# Mutational analysis of a minibinder against alkylhydroperoxidase AhpD

The target was the alkylhydroperoxidase AhpD core from Pseudomonadota.

Target sequence: MSRITVPAREAAPAASQPLLDAVEKQLGVVPNLFRLVALSPAALQGFLGFNGALSKALDVKTRERIAITVAQANGCDYCLSAHTYLGLNLAKIDNTEIALNRRGASSDPKANAAVAFARKITENHGRAAEADLQAVRAAGYTDAQIIEIIAVVAENIYTNMVNIVAGTEIDFPVVLASEAA

Starting minibinder sequence: NLSREEMFEIFLKMAIDLYKERYGEEDAEAYKILAKVARQYVEISQPPYEKRAFENFMQMIIRRLKDPEFVKKLQ

Modelled complex:
Amino acid sequence: MSRITVPAREAAPAASQPLLDAVEKQLGVVPNLFRLVALSPAALQGFLGFNGALSKALDVKTRERIAITVAQANGCDYCLSAHTYLGLNLAKIDNTEIALNRRGASSDPKANAAVAFARKITENHGRAAEADLQAVRAAGYTDAQIIEIIAVVAENIYTNMVNIVAGTEIDFPVVLASEAA
Amino acid sequence: NLSREEMFEIFLKMAIDLYKERYGEEDAEAYKILAKVARQYVEISQPPYEKRAFENFMQMIIRRLKDPEFVKKLQ
């Protein structure tokens, strides 16, 4: 049971209802995370807006790879479970790739630089050596795309913190950060 | 402790029961999709397997089985 009560879909604040409708239209269901965040219409609106803008910036495979890397680094079982399922079924990355992403690596050389950078800045609170930044550039990411990688990291840290603080019940196949990939 | 195959059979039966509860019908093609999804769940999910976690997940899938575009993504 979560430490912060997740409202039933119908019981979420009225201002959150159109936002939850949009989530349901896109996903077909409203996962526990979204109902939890819906306790604050402002928080839900901000998150969906940020996530929506980023969906047009980096490709879905790279965003899911980063999400898996960040979830593992922060030990968020909910997020790791959700992104494993979404990675397999929406982004079409396979289990071998997901295992690499959990270690901050990727079989795609360009994405490998992105997830290695994402892991580094997640673990070190934004701190990265000059060599880390140069590796991302050498892989072909522009400065604008580096900002986008940082943004995707930040949005995942947010959802990691929400789910860890609340102890959100997992509504995806369970993948635990404590179990090695 | 039950094997993955034993858990798959239990979870598939649960998924079929949930489908019939929601739609009030038998549908062999839907059941093929449910079997694929339940197999994937057992293969991804780490033991111990919990019925509540599976039920939460499967309800999300079942709600969309009448949407042809969603079904295509599962296949």

All structures and outcomes here were predicted computationally, and none was measured in an assay.

## 1. N56S/F57L

The double mutation N56S/F57L ranked far worse than the starting design. In binder helix 3, N56 had rested against target D171, and the F57 ring had nestled among target Y85, D171, F172 and P173. The variant could not be placed reliably on the target. Smaller side chains may have left this patch underfilled, although their separate effects were unresolved. The starting sequence remained the working design.

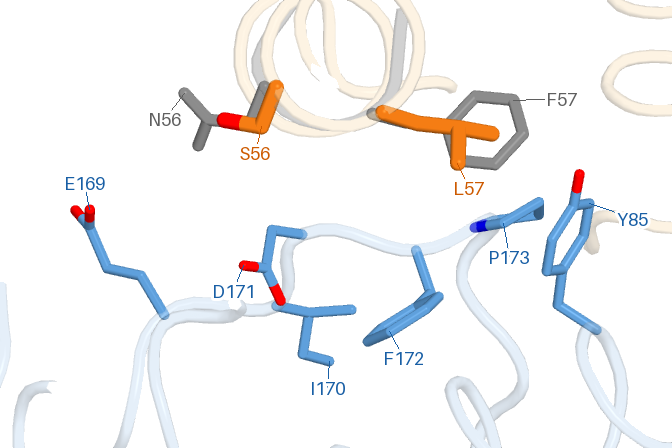
N56S/F57L laid onto the earlier design's pose near target Y85, D171, F172 and P173, with old side chains gray, new ones orange and target residues blue. Only one of the repeated predictions is pictured each time, with dashes for its possible hydrogen bonds; some don't hold up in repeat predictions, and the text doesn't count them.

## 2. S45T

S45T was predicted to weaken binding and was not kept. S45, in the loop after binder helix 2, had touched target P173 and hydrogen-bonded to the backbone of target V174. Threonine retains the hydroxyl and adds a methyl group, yet this variant had no dependable binding mode. The contacts did not explain the loss.

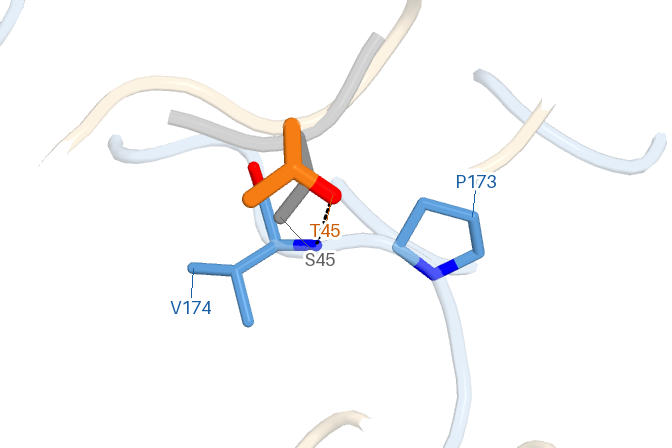
S45T beside target P173 and V174.

## 3. A35E

With A35E, predicted affinity rose, and the variant became the working design. Neither alanine nor glutamate at this position in binder helix 2 made a consistent contact with the target. The added charge may have acted indirectly, perhaps on the helix itself, but no direct interaction accounted for the result.

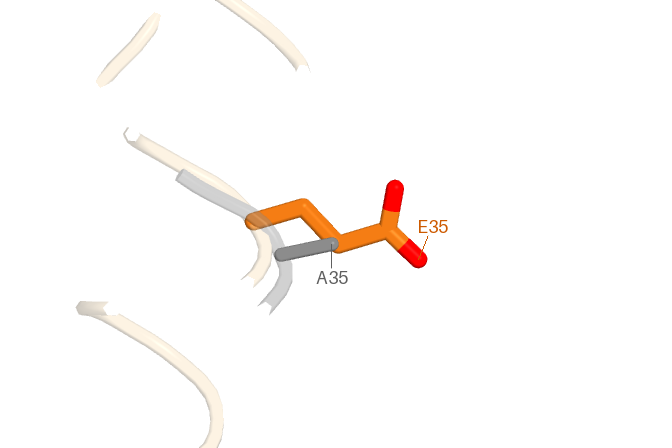
A35E, with no target residue close enough to be drawn.

## 4. R64H

R64H underperformed the working design in silico and was dropped. The arginine, in binder helix 3, had lain against target E24 and G28 and hydrogen-bonded to the G28 backbone. Histidine preserved these interactions, added a hydrogen bond to E24 and reached target V29, while binder M60 lost contact with target P31. That loss, or the removal of a positive charge near the acidic E24, may have outweighed the additions.

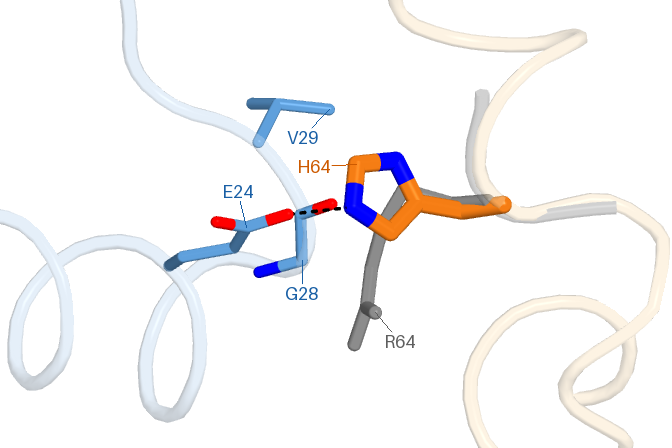
R64H with target E24, G28 and V29.

## 5. I44Y/L74E

I44Y/L74E produced a large predicted loss, leaving the working design unchanged. I44 in binder helix 2 had made nonpolar contact with target L88 and P173, whereas L74 in helix 4 had only grazed target Y85. No credible complex emerged for the variant. Tyrosine may have crowded the isoleucine site, or glutamate may have disturbed helix 4.

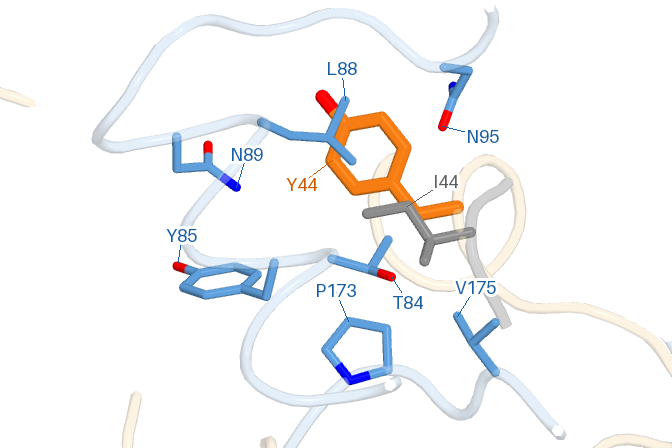
I44Y among target residues including Y85, L88, N89 and P173.

## 6. R52N

After R52N, predicted affinity fell sharply, so arginine was retained. R52 in binder helix 3 had formed a salt bridge with target E169, and the variant's position on the target was uncertain. Asparagine is shorter and neutral and cannot reproduce that pairing. As the only mutation in this step, it suggested that charge, reach or both mattered here.

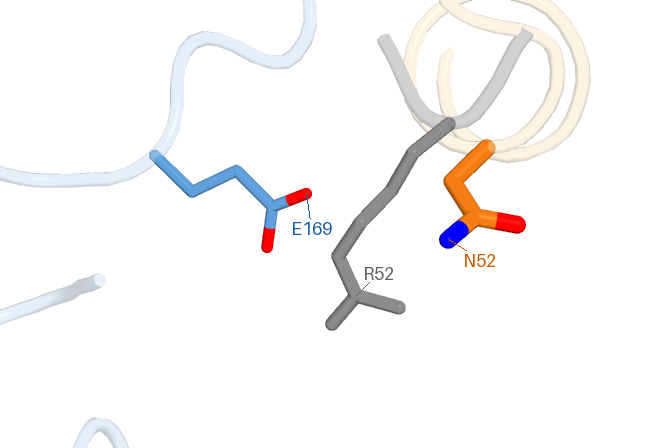
R52N near target E169.

## 7. I44V/F57A

I44V/F57A ranked much worse and was discarded. Binder I44 had met target L88 and P173, and binder F57 had covered the adjoining Y85, D171, F172 and P173. The variant lacked a well-defined bound arrangement. Both mutations removed nonpolar bulk, which plausibly loosened the fit around P173, but neither was tested alone.

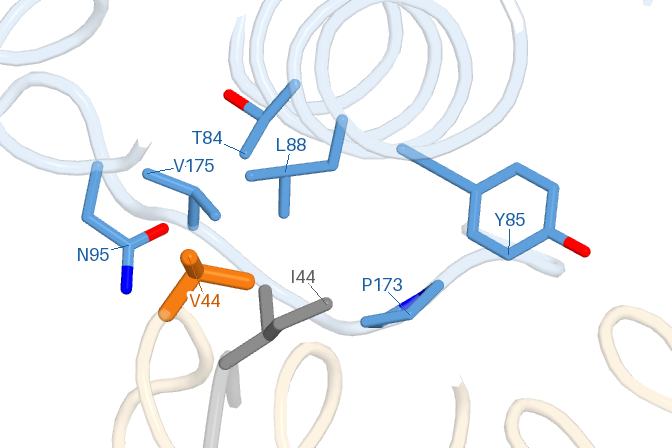
I44V with target Y85, L88, P173 and their neighbors.

## 8. F57W/F70L

F57W/F70L was predicted to weaken binding greatly and was not adopted. Binder F57 had occupied the patch around target Y85 and F172, while F70 in helix 4 had lain over target G28 and V29. The modelled complex was too uncertain to assign new contacts. Tryptophan may have been too large for the first site, or leucine a poor substitute for a flat ring at the second.

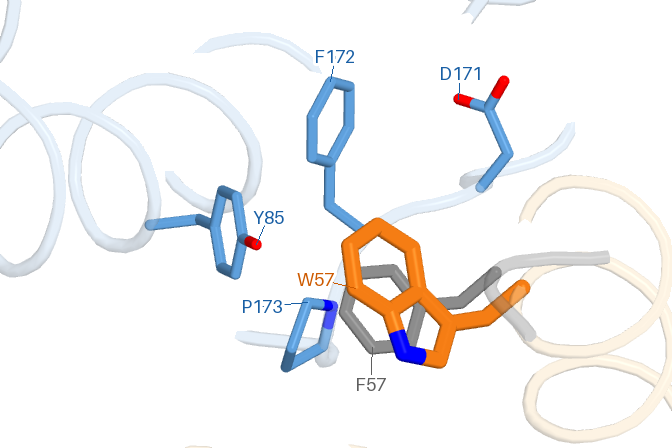
F57W beside target Y85, D171, F172 and P173.

## 9. S45N/A53S

S45N/A53S fell far below the working design in the ranking and was set aside. Binder S45 had contacted target P173 and bonded to the V174 backbone, and A53 in helix 3 had brushed target I170 and V174. No trustworthy placement was obtained. Asparagine could have altered the hydrogen-bond geometry, or the new serine could have been too polar for its nonpolar neighbors.

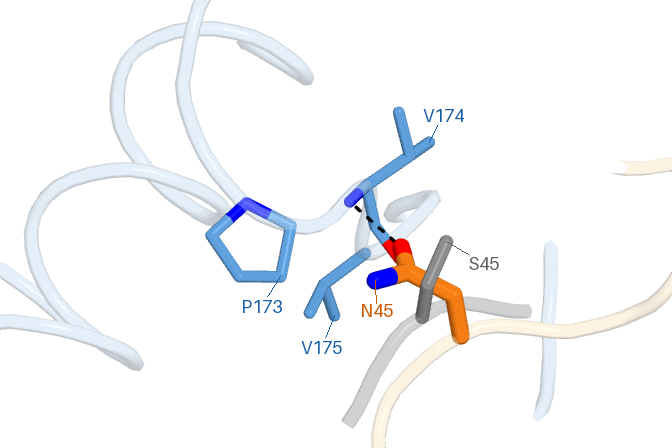
S45N alongside target P173, V174 and V175.

## 10. Q40L/R64H

For Q40L/R64H, the predicted loss was large, and neither mutation was kept. Q40 in binder helix 2 had hydrogen-bonded to target N89, and binder R64 had engaged target E24 and G28. The variant's contacts could not be established. R64H alone had cost less in step 4, pointing to a further penalty from Q40L, probably because a leucine side chain cannot hydrogen-bond.

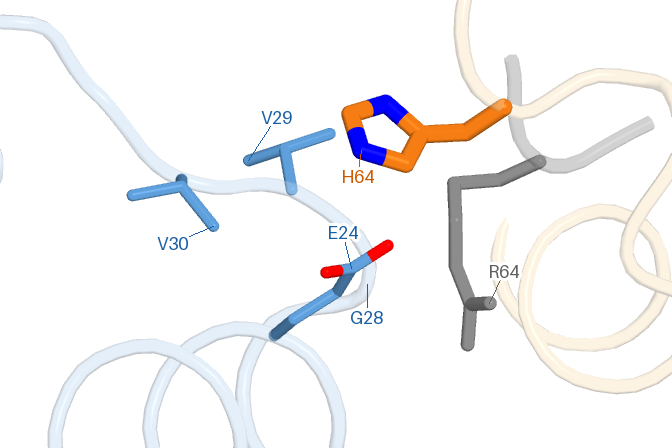
R64H near target E24, G28, V29 and V30.

## 11. Y41F/K73R

Y41F/K73R outperformed the working design in silico and replaced it. In binder helix 4, K73 had only skimmed target Q26, whereas arginine hydrogen-bonded to the backbone of K25, Q26 and L27. Its guanidinium group is well suited to the carbonyls exposed at the end of a helix.

In binder helix 2, F41 kept the tyrosine's contact with target P173 and also reached F172. Elsewhere, binder N56 gained a hydrogen bond to the target I170 backbone, and binder S45 lost its contact with P173. Either mutation could have driven the improvement.

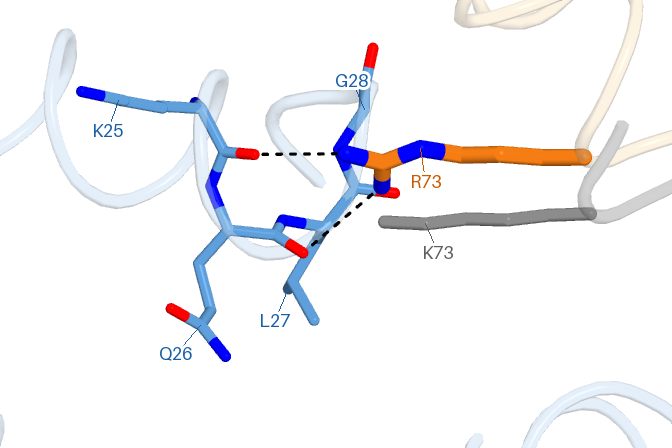
K73R with target K25, Q26, L27 and G28.

## 12. S45T/Y49N

S45T/Y49N gave a predicted gain, and both loop mutations were carried forward. Binder T45 maintained the hydrogen bond to the target V174 backbone and restored contact with P173. Binder Y49 had had no stable partner on the target, and N49 only approached V174. Binder A53 settled against target I170, although packing between binder R52 and target E169, and between binder F57 and target P173, was lost.

Because S45T alone had ranked worse in step 2, its value appeared to depend on context. Y49N or the mutations accepted in between may have made the difference.

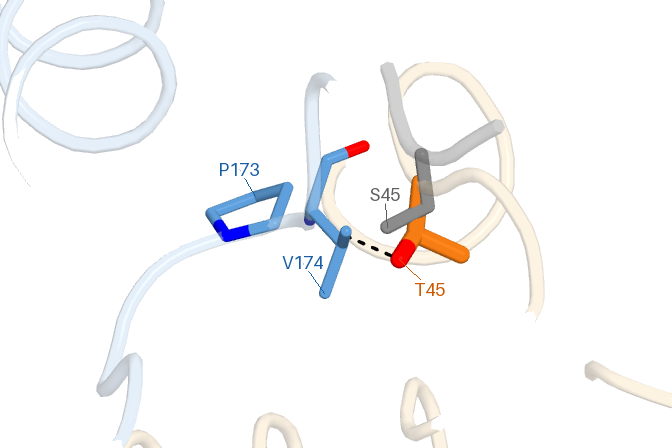
S45T next to target P173 and V174.

## 13. F41V/Q46M

With F41V/Q46M, predicted affinity dropped steeply, and the working design stood. Binder F41 had contacted target F172 and P173. Q46, in the binder loop, had paired backbone to backbone with target V174, hydrogen-bonded to the L176 backbone and touched E179. The variant yielded no reliable complex. Loss of the aromatic ring, of the glutamine's polar amide, or of both could have been responsible.

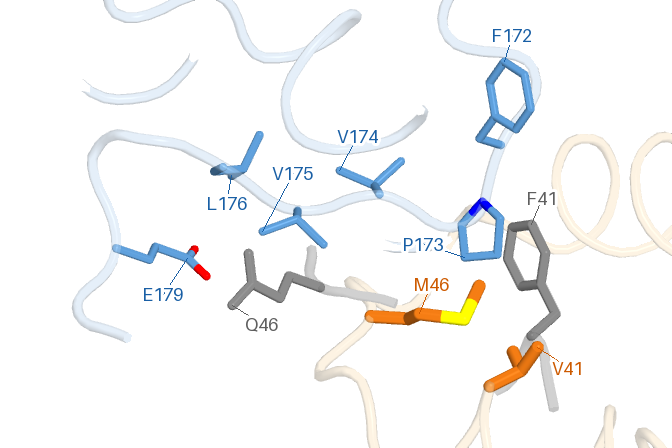
F41V/Q46M along target F172 through L176 and E179.

## 14. F41Y/P47V

F41Y/P47V was predicted to strengthen binding and became the working design. Restoring tyrosine at binder position 41 kept the contact with target P173 but gave up F172. In the binder loop, P47 had made only glancing contact with target L176, whereas valine sat against V174. Binder Q46 gained contact with target V175 and a hydrogen bond to the A180 backbone, and binder F57 regained P173. Removing proline may have let the loop follow the target more closely, although this step did not isolate that effect.

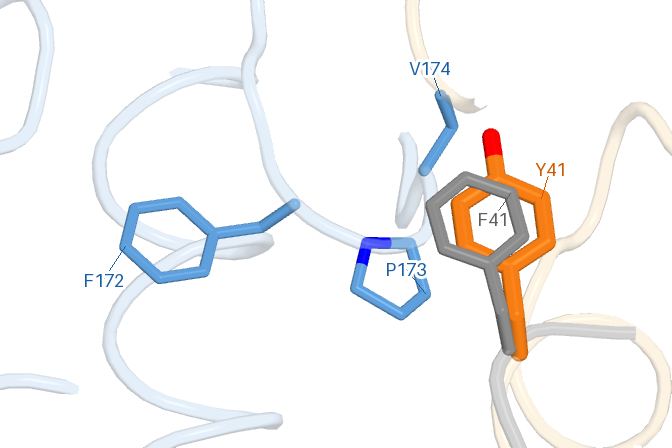
F41Y beside target F172, P173 and V174.

## 15. F70S

F70S ranked far worse and was rejected. The phenylalanine in binder helix 4 had covered target G28 and V29, while serine scarcely reached L27 and G28. Binder T45 also lost its interactions with target P173 and V174, and binder N56 lost its hydrogen bond to target I170. New contacts from N56 to target E169, and from binder R64 to target L27 and V29, did not compensate. Glycine leaves room for a ring to lie close to the backbone, and this fit may have steadied the wider interface.

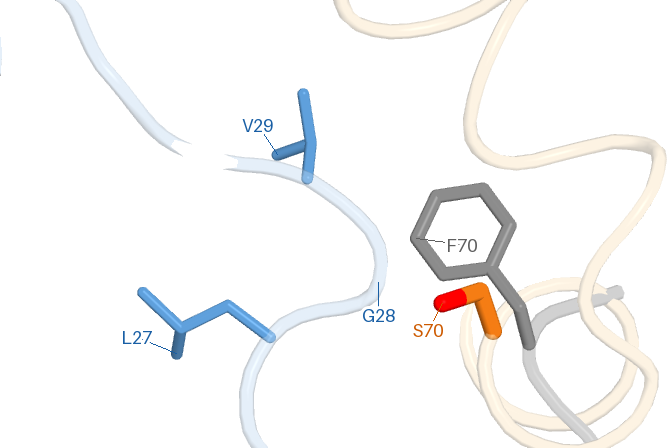
F70S with target L27, G28 and V29.

## 16. Q46W/R52I

Q46W/R52I underperformed by a wide margin in silico and was not carried forward. Binder Q46 had touched target V175 and hydrogen-bonded to the backbone of V174, L176 and A180, while binder R52 had paired with target E169. The variant had no convincing bound position. Removing the salt bridge might have sufficed, as step 6 suggested, so the effect of the bulky tryptophan remained unknown.

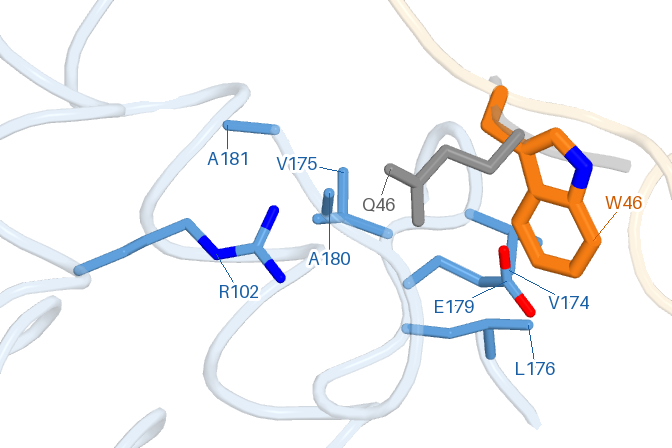
Q46W laid onto the earlier design's pose, near target residues including V174, V175, L176 and A180.

## Final design and interface preferences

The best design was that of step 14, which ranked far better than the start and had a confidently predicted interface. It carried A35E/S45T/P47V/Y49N/K73R, with position 41 back at tyrosine.

Final sequence: NLSREEMFEIFLKMAIDLYKERYGEEDAEAYKILEKVARQYVEITQVPNEKRAFENFMQMIIRRLKDPEFVKRLQ

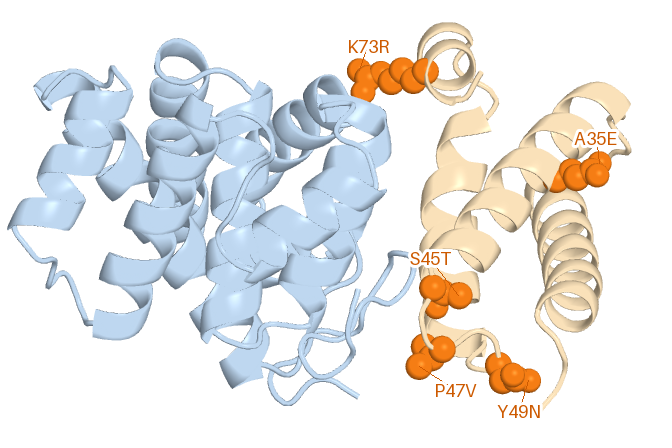
The final complex, with the target pale blue, the binder pale orange and side chains that differ from the start as orange spheres.

The predictions favored a largely nonpolar center, with binder Y41, I44 and F57 gathered around target P173 and binder M60 spanning target V29, P31, D171 and F172. Position 41 accommodated tyrosine or phenylalanine. Around this center, single mutations supported arginine at binder position 52 opposite target E169, arginine at 64 near target E24, and phenylalanine at 70 over target G28 and V29. Glutamate at binder position 35 was favored without a lasting target contact.

The best-ranked design also offered hydrogen-bonding groups to exposed target backbone: T45 and Q46 along the segment from target V174 to A180, N56 at target I170, and R73 at target K25 through L27. Binder Q40 supplied a polar partner for target N89, and binder V47 a small nonpolar one for target V174.

The predictions most clearly disfavored exchanging binder R52 or R64 for shorter, largely neutral residues, and shrinking F70 to serine. Resizing binder I44 or F57, or replacing Q40 or Q46 with nonpolar residues, also accompanied large predicted losses, although that evidence came only from paired mutations.